User: The target is a DUF4280 domain-containing protein from a Deltaproteobacteria bacterium.

Target sequence: MPLQVVNTAKIRCTMSAKPSQLIVPPTNRRTAGGQPAANVRDHRPVVNIAPFGPCMSPSFPPTASATAAAGGALTPMPCQPNTATPWAPGSATVTVADQPALRSTDTCQCAWGGTIAIIDPGQTLVSDV

Starting minibinder sequence: SIKELLKEVEEEHERAKDRLAKRWDEFEEKNPDYPPNAPYPPVSKKEWVFLMSTHALIKILKALQ

Here is the predicted structure of the unmutated complex.
Amino acid sequence: MPLQVVNTAKIRCTMSAKPSQLIVPPTNRRTAGGQPAANVRDHRPVVNIAPFGPCMSPSFPPTASATAAAGGALTPMPCQPNTATPWAPGSATVTVADQPALRSTDTCQCAWGGTIAIIDPGQTLVSDV
Amino acid sequence: SIKELLKEVEEEHERAKDRLAKRWDEFEEKNPDYPPNAPYPPVSKKEWVFLMSTHALIKILKALQ
């Protein structure tokens, strides 16, 4: 049962061991459980998607360079989210600020190879979105 | 069953991530003045391969359900 995702939702990237959070500004003009509700357009690097912990992706240039300098020992560098594509698929039935609502089951892709998922949507009252 | 295997693989994957996250937390606690854009301690090839392999397996098992 998909839940509406809100500001401060806990998110995780496949390429880091440490989670981060989703930042949703009040400009979406909708709330759920007292927090601003997110839509699929809330994917801007740093602005909406706070950096995760160190990135282990070999496609992330700082990690690739640090790993090469260490003789091939995987050496993670701090995350720089590269999330140019909106969350998908989004709600088919509910909109927030004229965009599909962000659901707890949606994912976002990082160009450095990570898949970002929502592990805590930040509220439990609004479901079936 | 595929469902039981998926659960088991997900648990092992998350345990490995949690161990690594704890190791990074301990590193940060021991090094409070560490530069913010400096490299983190290396991850062993075995550990990284385990994390990536279990991630790929999880995707496959979900597709089979």

Reply: All structures and changes in binding discussed here are computed, not measured.

User: Is the interaction with the target likely to be reinforced by L51A?

Reply: No, it is likely undermined, and severely. Leu51, in the binder's second helix, rests against the target's Met56, while the shorter alanine makes no lasting contact. Binder Tyr40 picks up contacts with target Gly53, Met77 and Pro78, but these apparently cannot replace the hydrophobic cover that leucine gives the methionine.

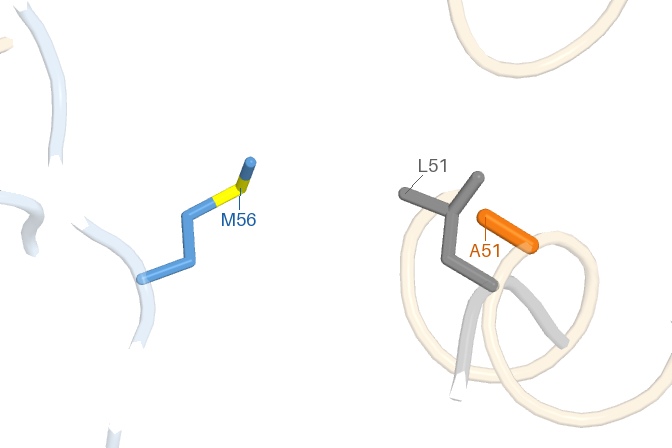
L51A beside target Met56, with the old side chain in gray, the new one in orange and the target in blue. Only one of the repeated predictions is pictured each time, with dashes for its possible hydrogen bonds; the description keeps to bonds found in a majority of the models.

User: What happens to binding in the N37P+P42L mutant?

Reply: It likely falls sharply. Both positions lie in the loop between the binder's helices, where Asn37 grazes target Met77 and Pro78, and Pro42 sits against target Ala73. The mutant cannot be placed reliably on the target, so its contacts are unknown. Proline restricts the backbone, and adding one while removing another may reshape the loop.

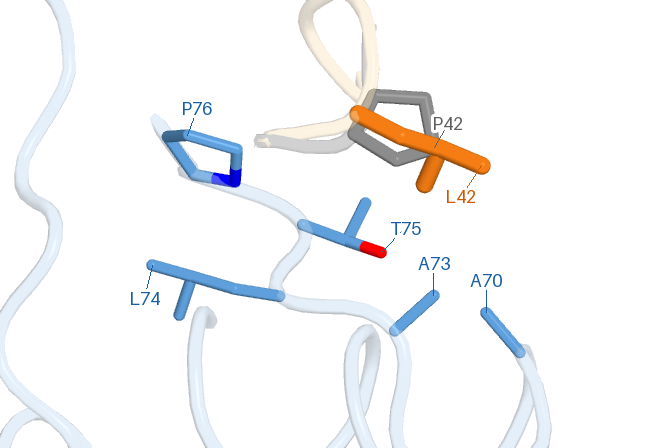
P42L near target Ala73, Leu74, Thr75 and Pro76.

User: Estimate whether K17F+A21L improves, impairs or maintains binding.

Reply: It likely impairs binding greatly. In the binder's first helix, Lys17 hydrogen-bonds to the backbone of target Cys13 and Ser16. Phenylalanine lies against target Thr14, Ser16, Ala17 and Met56, but its ring cannot supply those bonds. Binder Leu21 extends alanine's contact with target Ala17 to Lys18 and Pro19, while binder Val43 loses its packing against target Leu74. Lost hydrogen bonds or crowding could be responsible.

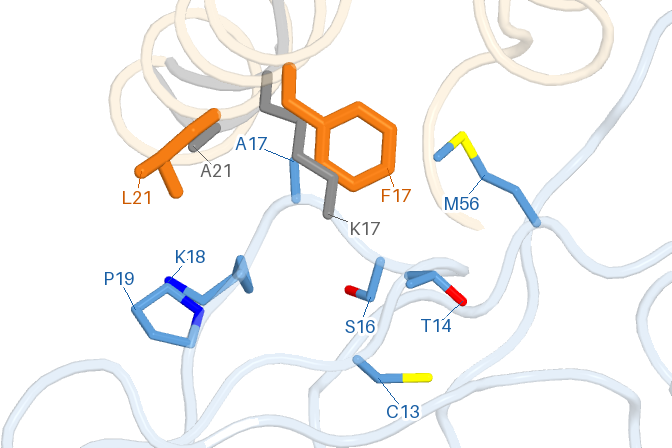
K17F+A21L with the target stretch from Cys13 to Pro19, and Met56.

User: Would M52L be a stronger or a weaker candidate for binding the target?

Reply: Much weaker, it seems. Met52, in the binder's second helix, meets target Met15. Leucine keeps that contact and also reaches target Pro58, so the contacts do not explain the drop. Perhaps a branched side chain fits less comfortably than flexible methionine.

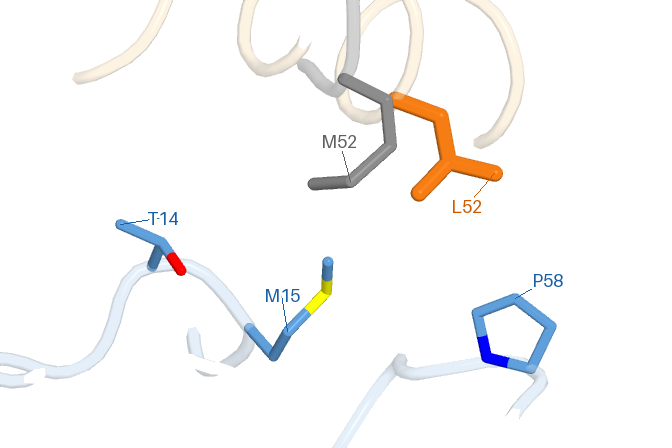
M52L near target Thr14, Met15 and Pro58.

User: Suppose K45S is introduced. What happens to binding?

Reply: Predicted binding stays put. Position 45 is in the binder's second helix, and neither lysine nor serine holds a contact with the target there, so the lost length and charge seem to matter little. The starting design remains the parent.

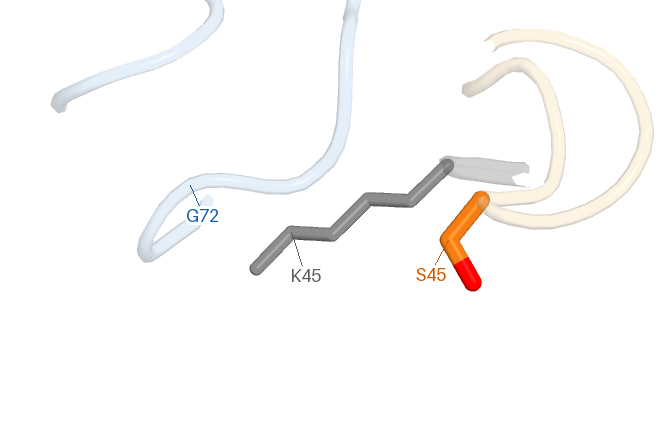
K45S with target Gly72.

User: Is the interaction likely to be reinforced by A38P+P42L?

Reply: No, it is likely undermined badly. In the parent's loop, Ala38 brushes target Met77 and Pro78, and Pro42 contacts target Ala73. The model finds no dependable arrangement for the mutant complex. P42L is shared with the earlier loop mutant, which makes it a suspect, but each time it comes with a new proline that could also distort the loop.

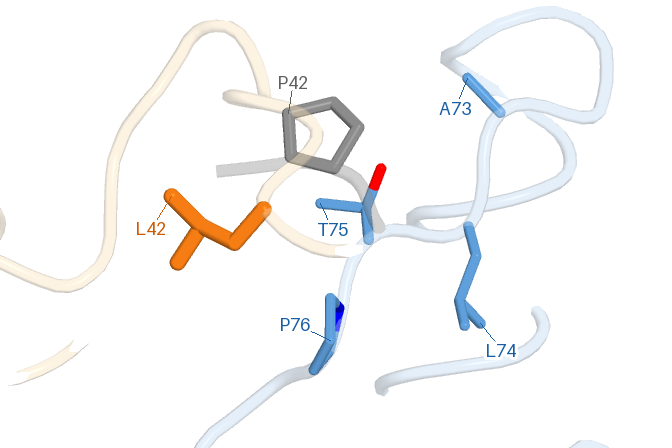
P42L beside the target segment from Ala73 to Pro76.

User: What happens to binding with K45E?

Reply: It likely stays about the same. Like lysine, glutamate at binder position 45 does not engage the target, which probably explains why reversing the charge is tolerated. Binder Met52 loses contact with target Met15, at no evident cost.

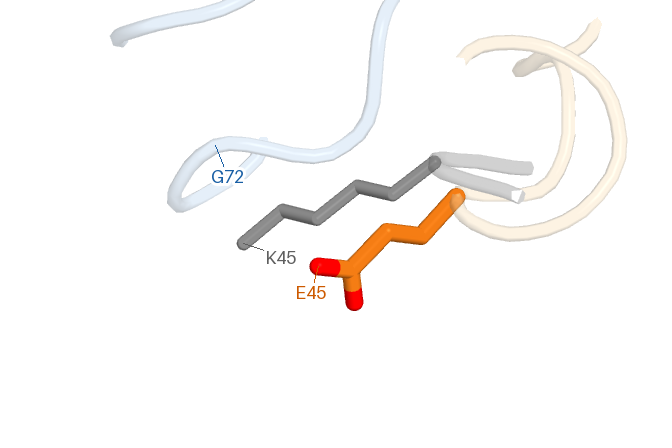
K45E with target Gly72.

User: Estimate the effect of K45F on binding.

Reply: It likely maintains binding. An aromatic ring at binder position 45 finds no stable partner on the target, just as lysine finds none. Added hydrophobic bulk generally helps only when it has a surface to bury against.

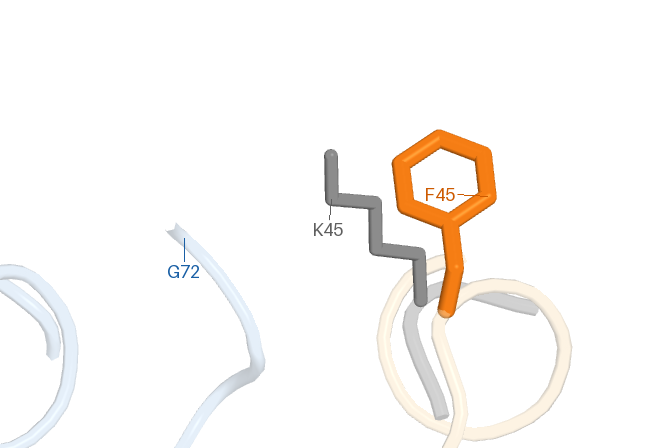
K45F with target Gly72.

User: Would D25N+K45E be a stronger or a weaker candidate?

Reply: Neither; it seems equivalent. Asp25, in the binder's first helix, forms a salt bridge with target Lys18, and asparagine replaces this with a hydrogen bond to the same residue. Binder Glu45 again stays clear of the target. Since K45E alone is neutral, an uncharged polar partner appears sufficient at position 25.

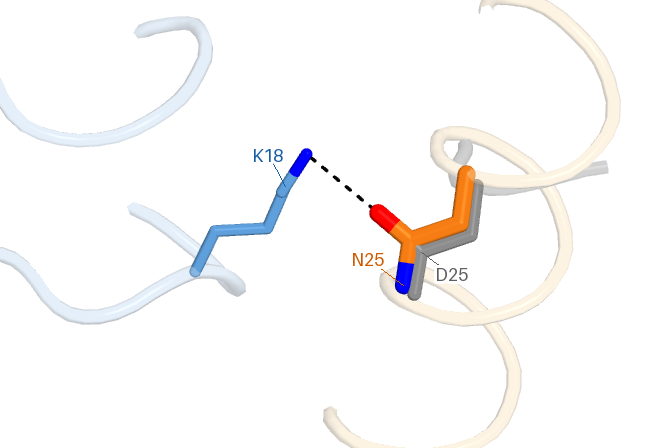
D25N facing target Lys18.

User: Suppose Y40L is introduced. What happens to binding?

Reply: Predicted binding decreases steeply. Tyr40, in the binder's loop, lies against target Pro54 and Pro76 and makes a backbone-to-backbone hydrogen bond with Pro76. With leucine, the binder's placement becomes uncertain. Flat aromatic rings stack well on prolines, and that fit may hold the loop in position for the backbone bond.

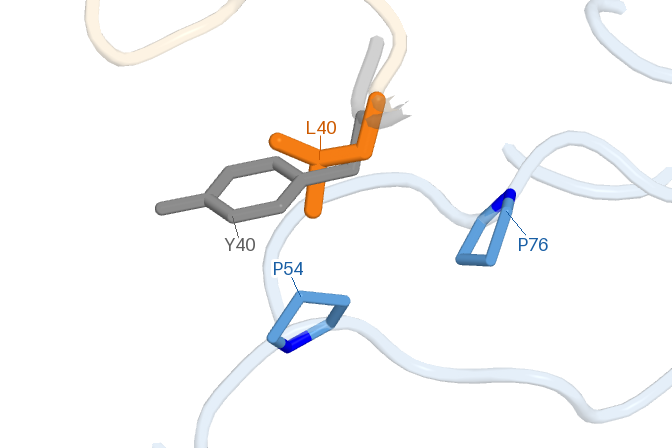
Y40L with target Pro54 and Pro76.

User: Is the interaction likely to be reinforced by A21D?

Reply: No, it is likely undermined, by a wide margin. Ala21, in the binder's first helix, sits against target Ala17. Aspartate keeps that contact and adds a salt bridge to target Lys18, so the contacts alone do not account for the result. The site may be too tight for more than a methyl group, and aspartate is also a poor helix former.

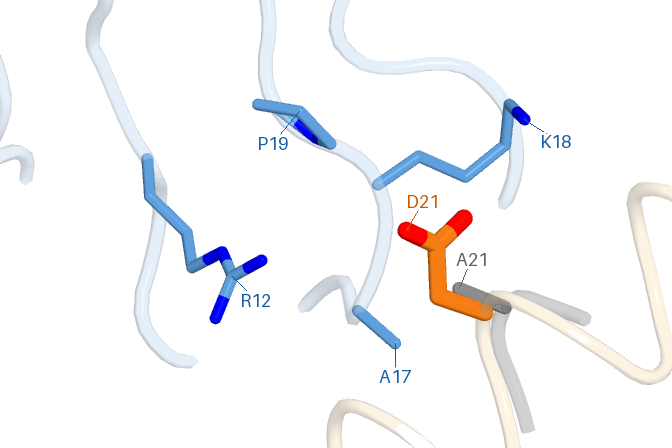
A21D near target Arg12, Ala17, Lys18 and Pro19.

User: What happens to binding in the A21T+W24M mutant?

Reply: It likely drops a long way. In the parent's first helix, Ala21 meets target Ala17, and Trp24 spans target Ala17, Lys18, Pro54, Met56 and Pro76. The mutant has no trustworthy modelled position on the target. Methionine probably cannot cover what the broad indole ring does, and threonine may crowd position 21, but their effects cannot be separated.

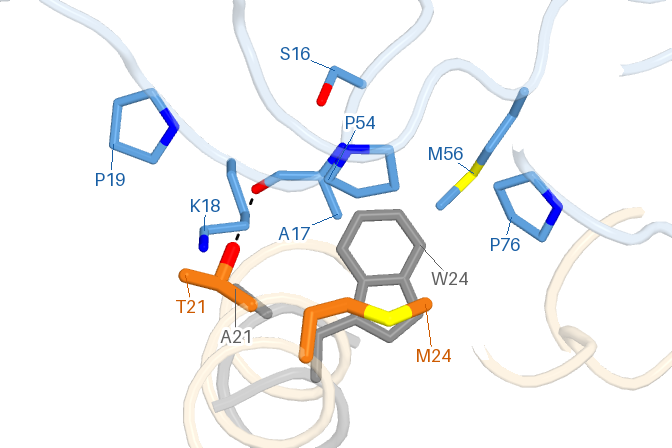
A21T+W24M among target Ala17, Lys18, Pro54, Met56 and Pro76.

User: Estimate whether E28D+P41E improves, impairs or maintains binding.

Reply: It likely impairs binding. Glu28, in the binder's first helix, forms a salt bridge with target Lys18, which the shorter aspartate does not sustain. Binder loop position 41 only skims target Pro76 as either residue. Elsewhere, binder Tyr40 gains contacts with target Gly53, Met77 and Pro78, and binder Met52 leaves target Met15. The missing bridge is a plausible cause, as is a looser loop.

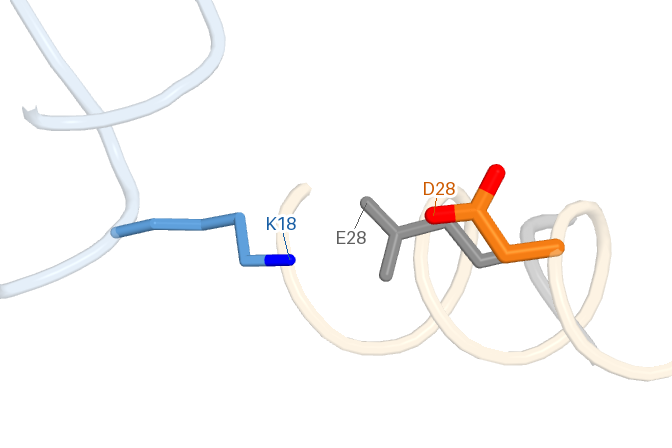
E28D with target Lys18.

User: Would E14K+V43L be a stronger or a weaker candidate?

Reply: Stronger, it seems, and it becomes the parent. In the binder's first helix, Lys14 gives up glutamate's salt bridge with target Arg12. In the loop, Leu43 keeps valine's backbone hydrogen bond to target Leu74 and its packing against Pro76, though not against Leu74. Binder Lys17 shifts away from the like-charged target Arg12 and loses its bond to Cys13, and binder Met52 leaves target Met15. These changes do not clearly explain the gain, and neither substitution can be credited alone.

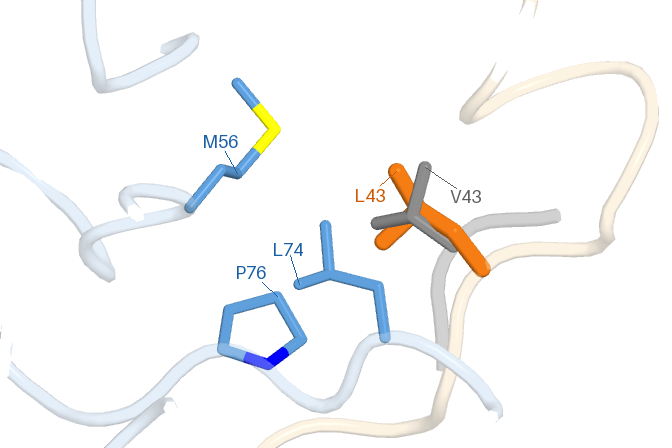
V43L near target Met56, Leu74 and Pro76.

User: Suppose W48Q is added to that parent. What happens to binding?

Reply: Predicted binding increases, and this mutant is the new parent. Trp48, in the binder's second helix, leans on target Leu74. Glutamine keeps that contact and adds hydrogen bonds to the backbone of target Gly72 and Leu74. Binder Leu43 now reaches target Met56 and Leu74, and binder Met52 reaches Leu74, while binder Leu51 loses Met56. The slimmer amide probably satisfies exposed backbone groups while letting its neighbours close in.

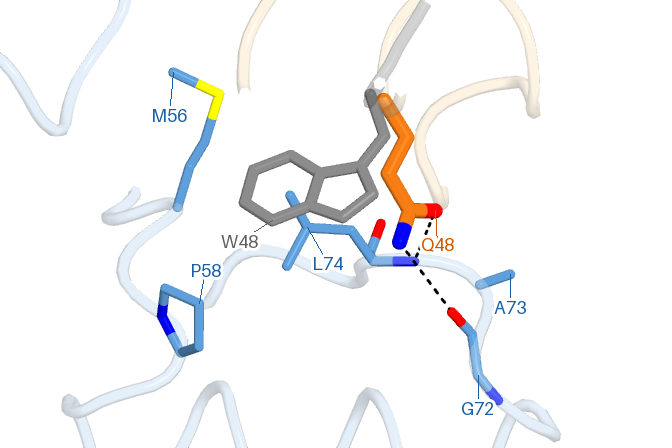
W48Q near target Met56, Pro58, Gly72, Ala73 and Leu74.

User: Is the interaction likely to be reinforced by H13F+K14E?

Reply: No, it is likely left as is, and the parent is kept. In the binder's first helix, Phe13 settles against target Thr14, which histidine only grazes, and Glu14 restores the salt bridge with target Arg12. Target Met56 regains binder Leu51 but loses binder Leu20 and Trp24. The gains and losses may simply cancel.

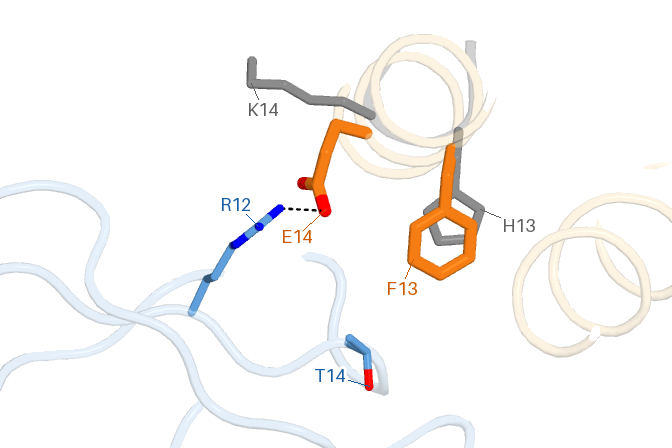
H13F+K14E with target Arg12 and Thr14.

User: What happens to binding with K17N?

Reply: It likely goes down substantially. In this parent, binder Lys17 hydrogen-bonds to the backbone of target Cys13, Thr14 and Ser16. Asparagine retains only the contact with target Ala17, probably being too short to reach that backbone. As the Phe17 mutant also suggests, those bonds seem to outweigh any repulsion from nearby target Arg12.

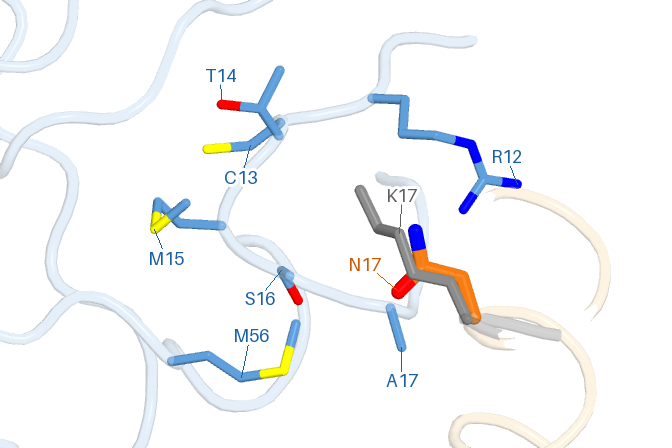
K17N beside the target stretch from Arg12 to Ala17, and Met56.

User: Estimate whether Y40L+Q48S improves, impairs or maintains binding.

Reply: It likely impairs binding heavily. The binder loses the Tyr40 ring that lies against target Pro54 and Pro76, and the Gln48 amide that bonds to the backbone of target Gly72 and Leu74. How the mutant would sit on the target is unresolved. Y40L alone is already very damaging in the starting design, so serine's share is unknown.

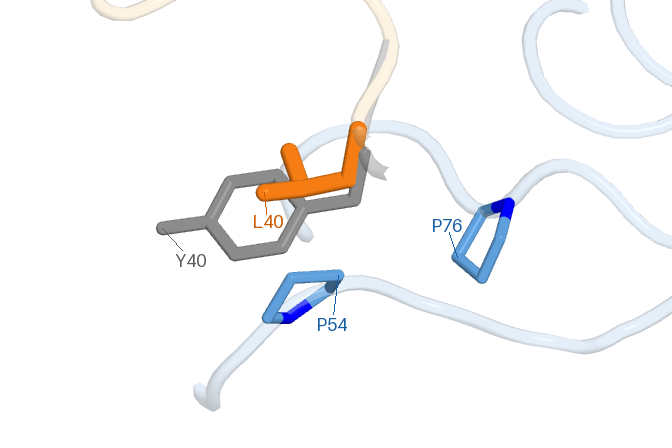
Y40L with target Pro54 and Pro76.

User: Which design comes out best overall?

Reply: The one carrying E14K+V43L+W48Q. It is predicted to bind far better than the starting design, and its interface is modelled with confidence.

Final sequence: SIKELLKEVEEEHKRAKDRLAKRWDEFEEKNPDYPPNAPYPPLSKKEQVFLMSTHALIKILKALQ

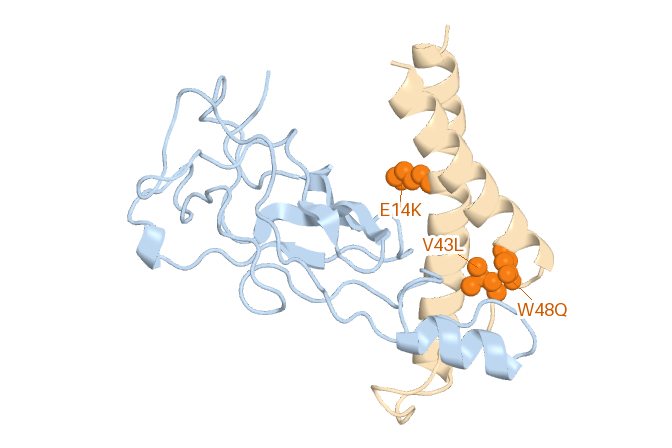
The final complex, with the target in pale blue, the binder in pale orange and the side chains that differ from the start as orange spheres.

User: What does this target want from a binder?

Reply: The predictions favor a binder that covers the hydrophobic surface around target Pro54, Met56, Leu74 and Pro76 while hydrogen-bonding to the backbone of the target's loops.

In the binder's first helix, they favor a long donor, Lys17, for the backbone from target Cys13 to Ser16, and a small Ala21 against target Ala17. Leu20 and the broad ring of Trp24 cover target Ala17 and Met56, though neither is varied alone. Glu28 and a polar residue at 25 pair with target Lys18.

In the binder's loop, they favor aromatic Tyr40 against the target's prolines and hydrophobic Leu43, both of which also bond backbone to backbone. The loop's own prolines appear best left in place. In the second helix, they favor Gln48 for the backbone of target Gly72 and Leu74, and flexible Met52. Leu51 is worth keeping given its importance in the starting design, although it has no steady target contact in the final one. Binder position 45 is tolerant, and a salt bridge to target Arg12 seems optional.

The changes to avoid are enlarging binder Ala21, shortening Lys17 or Leu51, and putting leucine at 40 or 52. Extra contacts alone do not guarantee better predicted binding.